# A helical minibinder against a nuclear transport factor 2 family protein

The starting design was a 71-residue minibinder of two helices joined by a loop, modelled against a nuclear transport factor 2 family protein from Pseudomonadota.

Target: MTAREAPLFTPDTLPLLLAGQGIDAPAAQAAVQAGLQVLQDFMRTFNARDALAWAQVMNYPHVRLAGDQVIVWHNAADYAAANDLTPLANTGWAYSRWDFIRPVQADATKVHFALQFTRYDAQDRARQSFQALYVVTLQDGHWGVQSRSSYAGVLTPGAAF

Starting design: GLTPADRELIRRLQLFLESQYLDFLTRFVRENDYDPDDPQQQRDARRFVRRIEREIDEILRAVRERLEAQH

Predicted starting complex, target first:
């Protein structure tokens, strides 16, 4: 195996990787519950359009992959400053809801979630649904969203939506 | 063809693999003290993401082929 550009995974290692997910252990289940609370706080603060409160839900550095853009915020102040939700609301968005949240992998301090959310208008009509992957971590005593991959795109350059 | 259980396995594998590259990308950000305003670092990050995406596609294709051959 070469030292560079070696395959990250092979089909022959798949069963070993899936067996190592660890999600059934009690500490991992506690982390899943903490992560679910973080995602509820994420949705609540996002729907409130409260950029300062929303920024406190994250861990930093916070990484968002959307399309071919890798966006990083190093602290909550930078996140809040970049993430005024008025442009999203001007598209007719009124609120979002989680459709499902499924843990994929967990240990005592980190959970990977596969999830879907739907954006709704003020008449409760579904506009569009998006799948995403969120990584939630315990960092310095704080559970927060450390990174996410989103198919919702980037409405405003440098924003998390 | 693929059974419903096979399709669920492939979906779970895809989610697992994609979640791993978020971890790798996060480590890349930390290890390089990534500057999102640096065009060279943005290019490097995109190259890394595309390499991982190709690897995931190749794995999923190979797994689909094996499952189809079993049925």

Helix 1 lay across the target's β-strands and supplied most of the contacts. The loop rested against target V72 and H74, while helix 2 ran past target V70 and L65 toward the N-terminal segment around F9.

All structures were computed, and so was every judgement of whether binding rose, fell or held; nothing was measured. Each mutant carried one substitution and was compared with the incumbent, the best design up to that point.

## The loop and the start of helix 2

Q42W, early in helix 2, ranked worse than the starting design. The glutamine had hydrogen-bonded to the backbone of target V70, and the mutant could not be placed reliably. A bulky indole may have been a poor replacement for a flexible amide beside this strand.

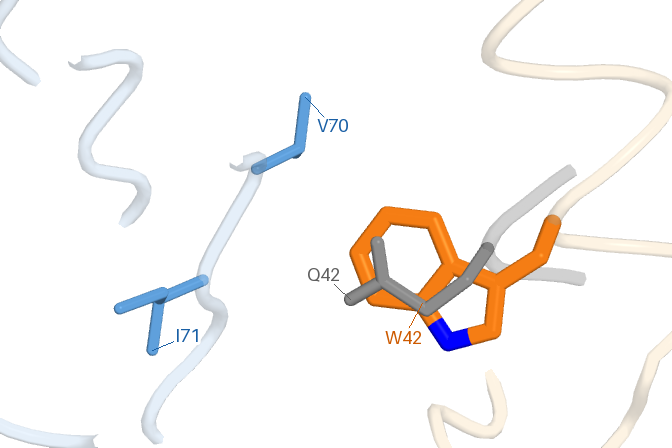
Q42W beside target V70 and I71, with the old side chain gray, the new one orange and target residues blue. Dashes in these pictures mark polar contacts in a single prediction; the discussion ignores those that don't recur across predictions.

P36E, in the loop, left predicted affinity essentially unchanged. Proline had packed against target V72, whereas glutamate hydrogen-bonded to that residue's backbone. The exchange appeared to be even, and proline was retained.

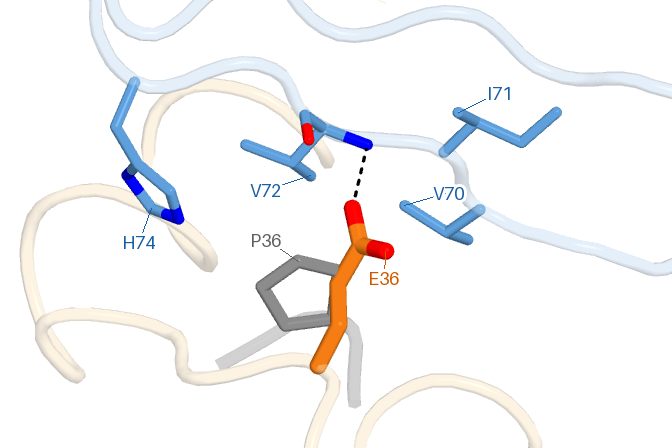
P36E with target V70, I71, V72 and H74.

## Helix 1 across the strands

L15I, in helix 1, was a better predicted binder and became the incumbent. Leucine had lain against target A114, and isoleucine met target V104 instead. Binder L13 also reached target L18, and binder F24 reached target F9. The β-branched side chain may have seated the helix a little differently in this setting.

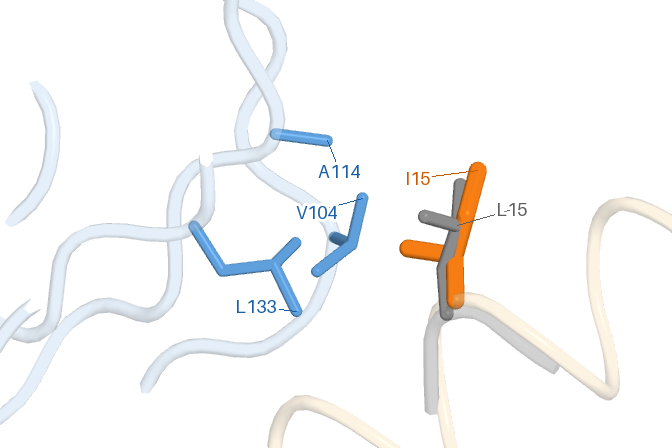
L15I with target V104, A114 and L133.

Predicted affinity was far lower for V29L, near the end of helix 1. Valine had nestled among target P61, V63 and V72, but with leucine no dependable binding mode emerged. Since both residues are hydrophobic, the likely problem was shape, with too little room for the longer side chain.

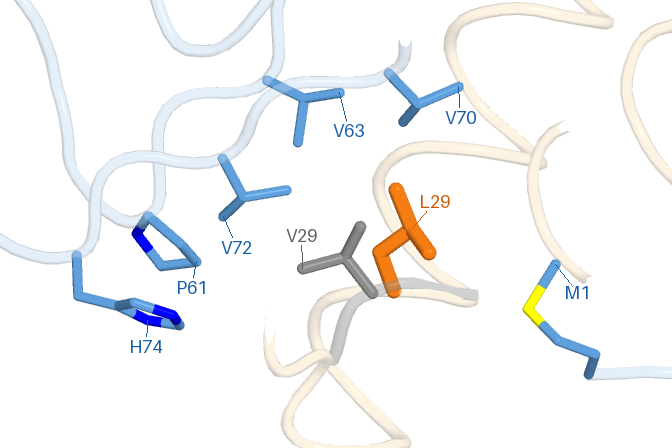
V29L among target P61, V63, V70, V72 and H74.

Q20H, midway along helix 1, ranked worse. Glutamine had packed on target F9 and hydrogen-bonded to target Q105. In this model histidine did neither, and simply lay against target Q105 and H112. Losing the link between the target's N-terminal segment and its strands may have accounted for the drop.

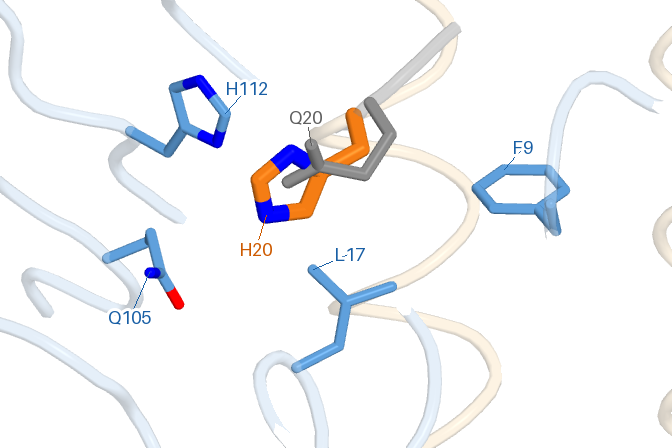
Q20H with target F9, L17, Q105 and H112.

L22M was a much poorer predicted binder. This helix 1 leucine had sat in a pocket formed by target L133, V135, R148 and S149, and the mutant's position on the target was uncertain. Methionine is also hydrophobic, but its longer, unbranched chain probably filled the space less well.

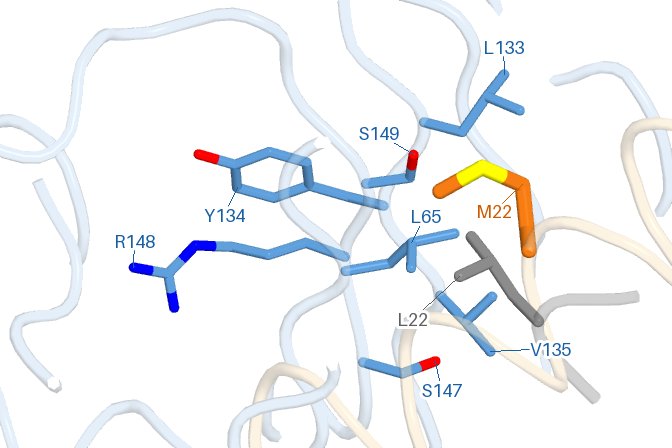
L22M, laid onto the earlier design's pose, with target L133, V135, S147, R148 and S149.

The neighbouring substitution D23L also ranked far worse. Aspartate had formed a salt bridge with target K110 and a hydrogen bond with target H112. Leucine could provide neither, and no convincing complex was obtained, suggesting that this polar patch needed a polar partner.

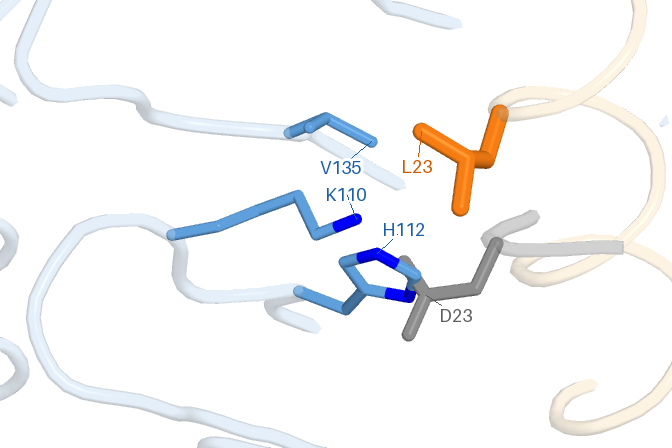
D23L with target K110, H112 and V135.

With R11Y, earlier in helix 1, predicted affinity held steady. Arginine had stood close to the similarly charged target R102, while tyrosine only grazed target R102 and A114. Elsewhere, binder L22 added a contact with target S147, and binder F24 left target F9. Removing the apparent repulsion brought no net benefit, so arginine stayed.

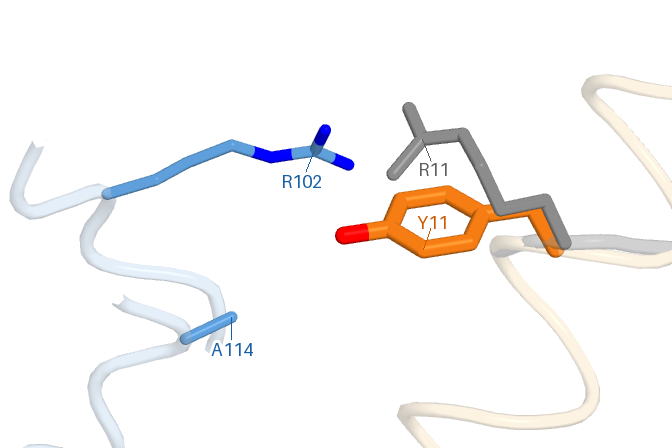
R11Y near target R102 and A114.

S19G, in the middle of helix 1, ranked far better and replaced the incumbent. Serine had packed against and hydrogen-bonded to target H112, whereas glycine made only glancing contact with target H112 and L133. Binder I15 picked up target A114, binder R11 no longer lay close to target R102, and binder F24 and R51 lost some packing.

These contacts did not readily explain so large a gain, particularly as glycine tends to destabilize helices. One possibility was that the hydroxyl had been crowded or costly to bury, and that removing the side chain let the helix settle against the strands.

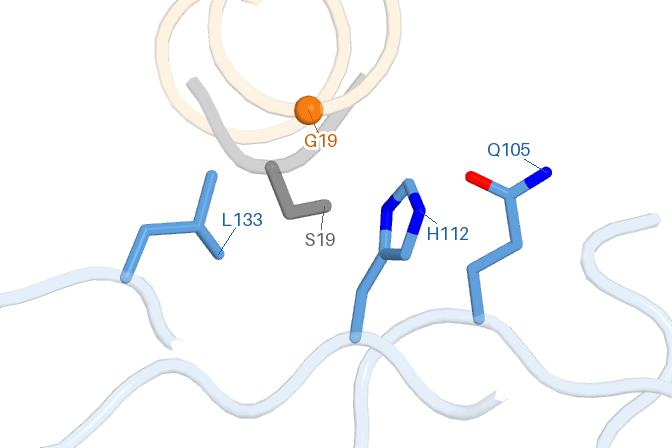
S19G with target Q105, H112 and L133.

## The middle of helix 1 and its flanking contacts

Predicted affinity was higher again with Y21K, which joined L15I and S19G in the incumbent. Tyrosine and lysine both packed on target L65, the lysine presumably through its aliphatic stem. The contacts changed elsewhere: binder F24 regained target F9, and binder F48 and R51 reached target L8, while binder L13, I15 and P36 each gave up some packing. A slimmer side chain may have allowed a better fit against the target's N-terminal segment.

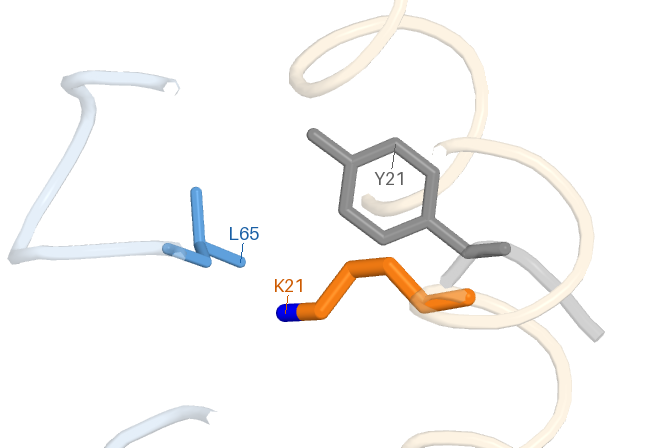
Y21K beside target L65.

F16L ranked level with the new incumbent and was not adopted. Phenylalanine had packed on target L17 and Q105. Leucine kept the contact with target L17, which the binder's own L17 now also touched. An aromatic ring therefore seemed unnecessary at this position.

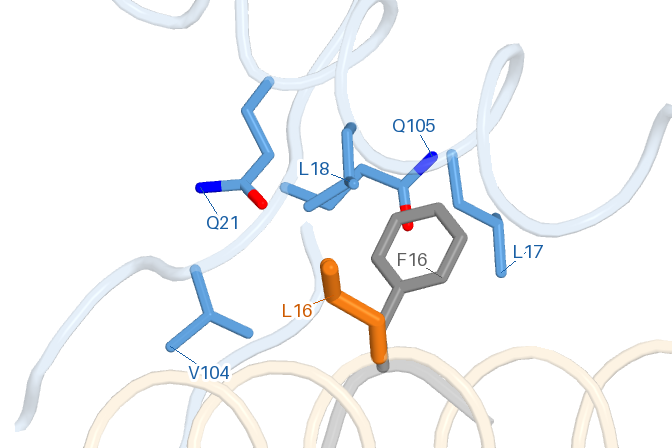
F16L with target L17, L18, Q21, V104 and Q105.

For L22R, predicted affinity was far lower. Arginine still packed on target L133 and V135 and hydrogen-bonded to target S149, but it lost leucine's packing against target S147, R148 and S149. Binder L13 and K21 also came away from target L18 and L65, respectively. A charge in a largely hydrophobic pocket near target R148 was probably costly, although the methionine result suggested that losing leucine's shape was damaging in itself.

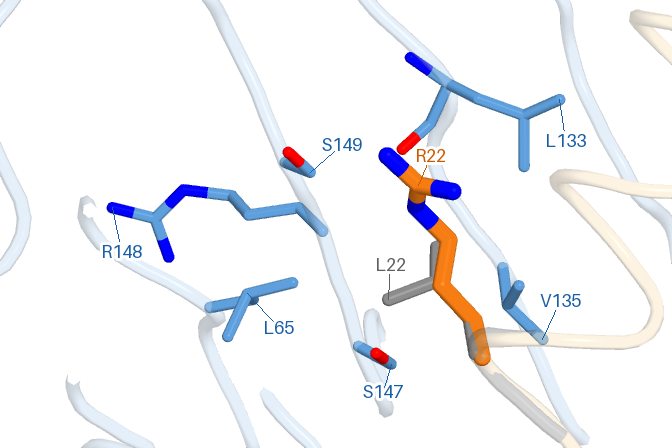
L22R among target L133, V135, S147, R148 and S149.

Q20H, repeated on the incumbent that now carried G19 and K21, ranked about the same. This time histidine preserved both the packing on target F9 and the hydrogen bond to target Q105, and it also touched target H112. Binder I52, E55 and I59 lost some packing in helix 2. Together, the two histidine mutants suggested that keeping the F9 and Q105 contacts mattered more than which residue made them. Glutamine was kept.

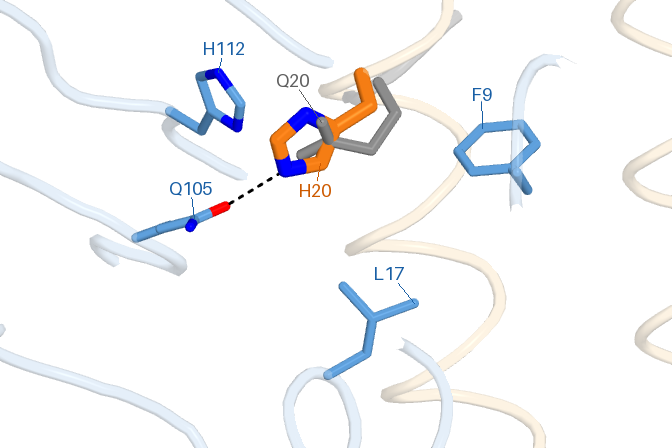
Q20H in the later background, with target F9, L17, Q105 and H112.

## Helix 2 and the margins of the helix 1 face

A45I, in helix 2, was neither a better nor a poorer predicted binder. Both alanine and isoleucine packed on target V70. Binder E18 gained contacts with target L133 and S149, while binder L13 and I59 lost theirs with target L18 and L14. The site seemed to accommodate extra bulk without rewarding it.

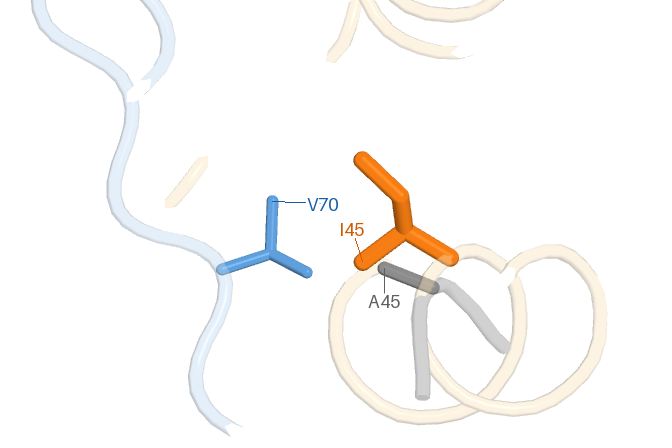
A45I beside target V70.

Predicted affinity was likewise preserved with T26V, late in helix 1. Threonine had packed on target Q146, and the similarly shaped valine kept that contact and added target V63. The hydroxyl, which had hydrogen-bonded to target S147 in the starting design, appeared dispensable by this stage.

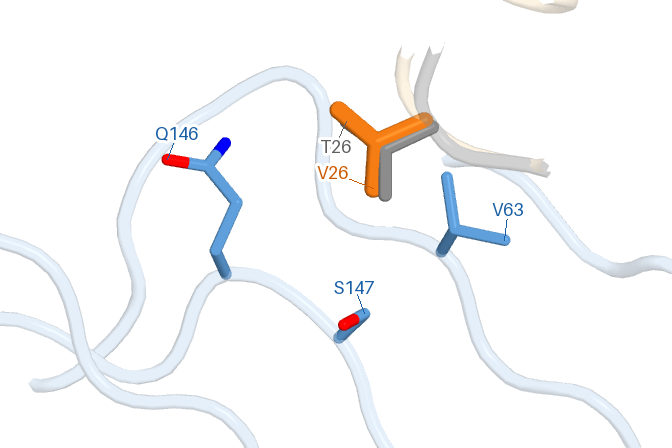
T26V with target V63, Q146 and S147.

The reversion I15L ranked on a par with the incumbent. It moved the contact from target V104 back to target A114. Isoleucine's earlier advantage was thus no longer evident alongside G19 and K21, and may have depended on how the helix was seated. Isoleucine remained in place.

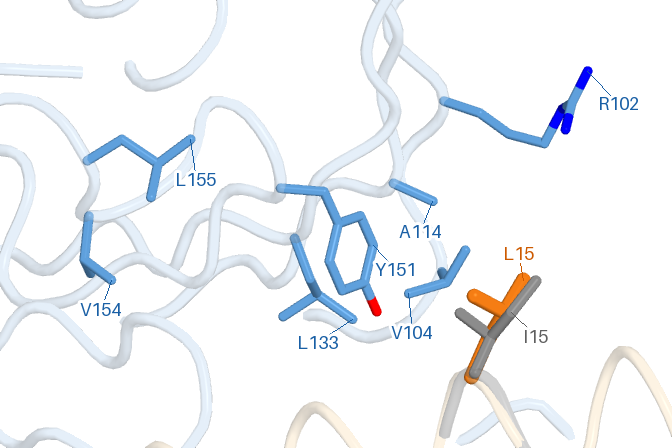
I15L with target R102, V104, A114 and L133.

E18L, in helix 1, made no appreciable difference to predicted affinity. Glutamate had packed on target Y151, and leucine extended this to target L133 and F161. The wider hydrophobic contact brought no gain, perhaps because the position was partly exposed to solvent.

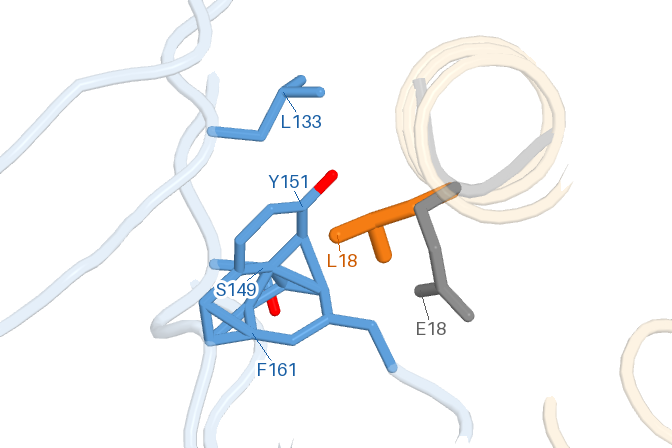
E18L with target L133, S149, Y151 and F161.

## The interface as a whole

The best design was L15I/S19G/Y21K, which ranked far better than the starting design and had a confidently predicted interface.

Final design: GLTPADRELIRRLQIFLEGQKLDFLTRFVRENDYDPDDPQQQRDARRFVRRIEREIDEILRAVRERLEAQH

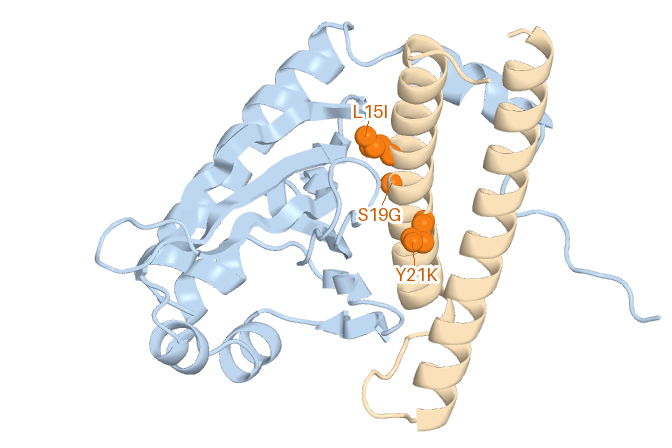
The final complex, with the target pale blue, the binder pale orange and side chains that differ from the start shown as orange spheres.

The predictions favored a binder anchored by helix 1, with leucine at 22 in the pocket around target L133 and V135, and a compact valine at 29 against target P61, V63 and V72. They also favored aspartate at 23, facing target K110 and H112, and a residue at 20 able to touch target F9 while hydrogen-bonding to target Q105. Smaller side chains were preferred at two sites: glycine over serine at 19, which gave the largest gain, and lysine over tyrosine at 21.

Either aliphatic residue tested suited binder position 15 in the final background, and positions 11, 16, 18, 26, 36 and 45 tolerated their substitutions without benefit. Helix 2 packed along target L8 and F9 in the final model, though those contacts were not tested directly. The predictions argued against longer or charged side chains at 22, added bulk at 29, a hydrophobic replacement at 23 and tryptophan at 42.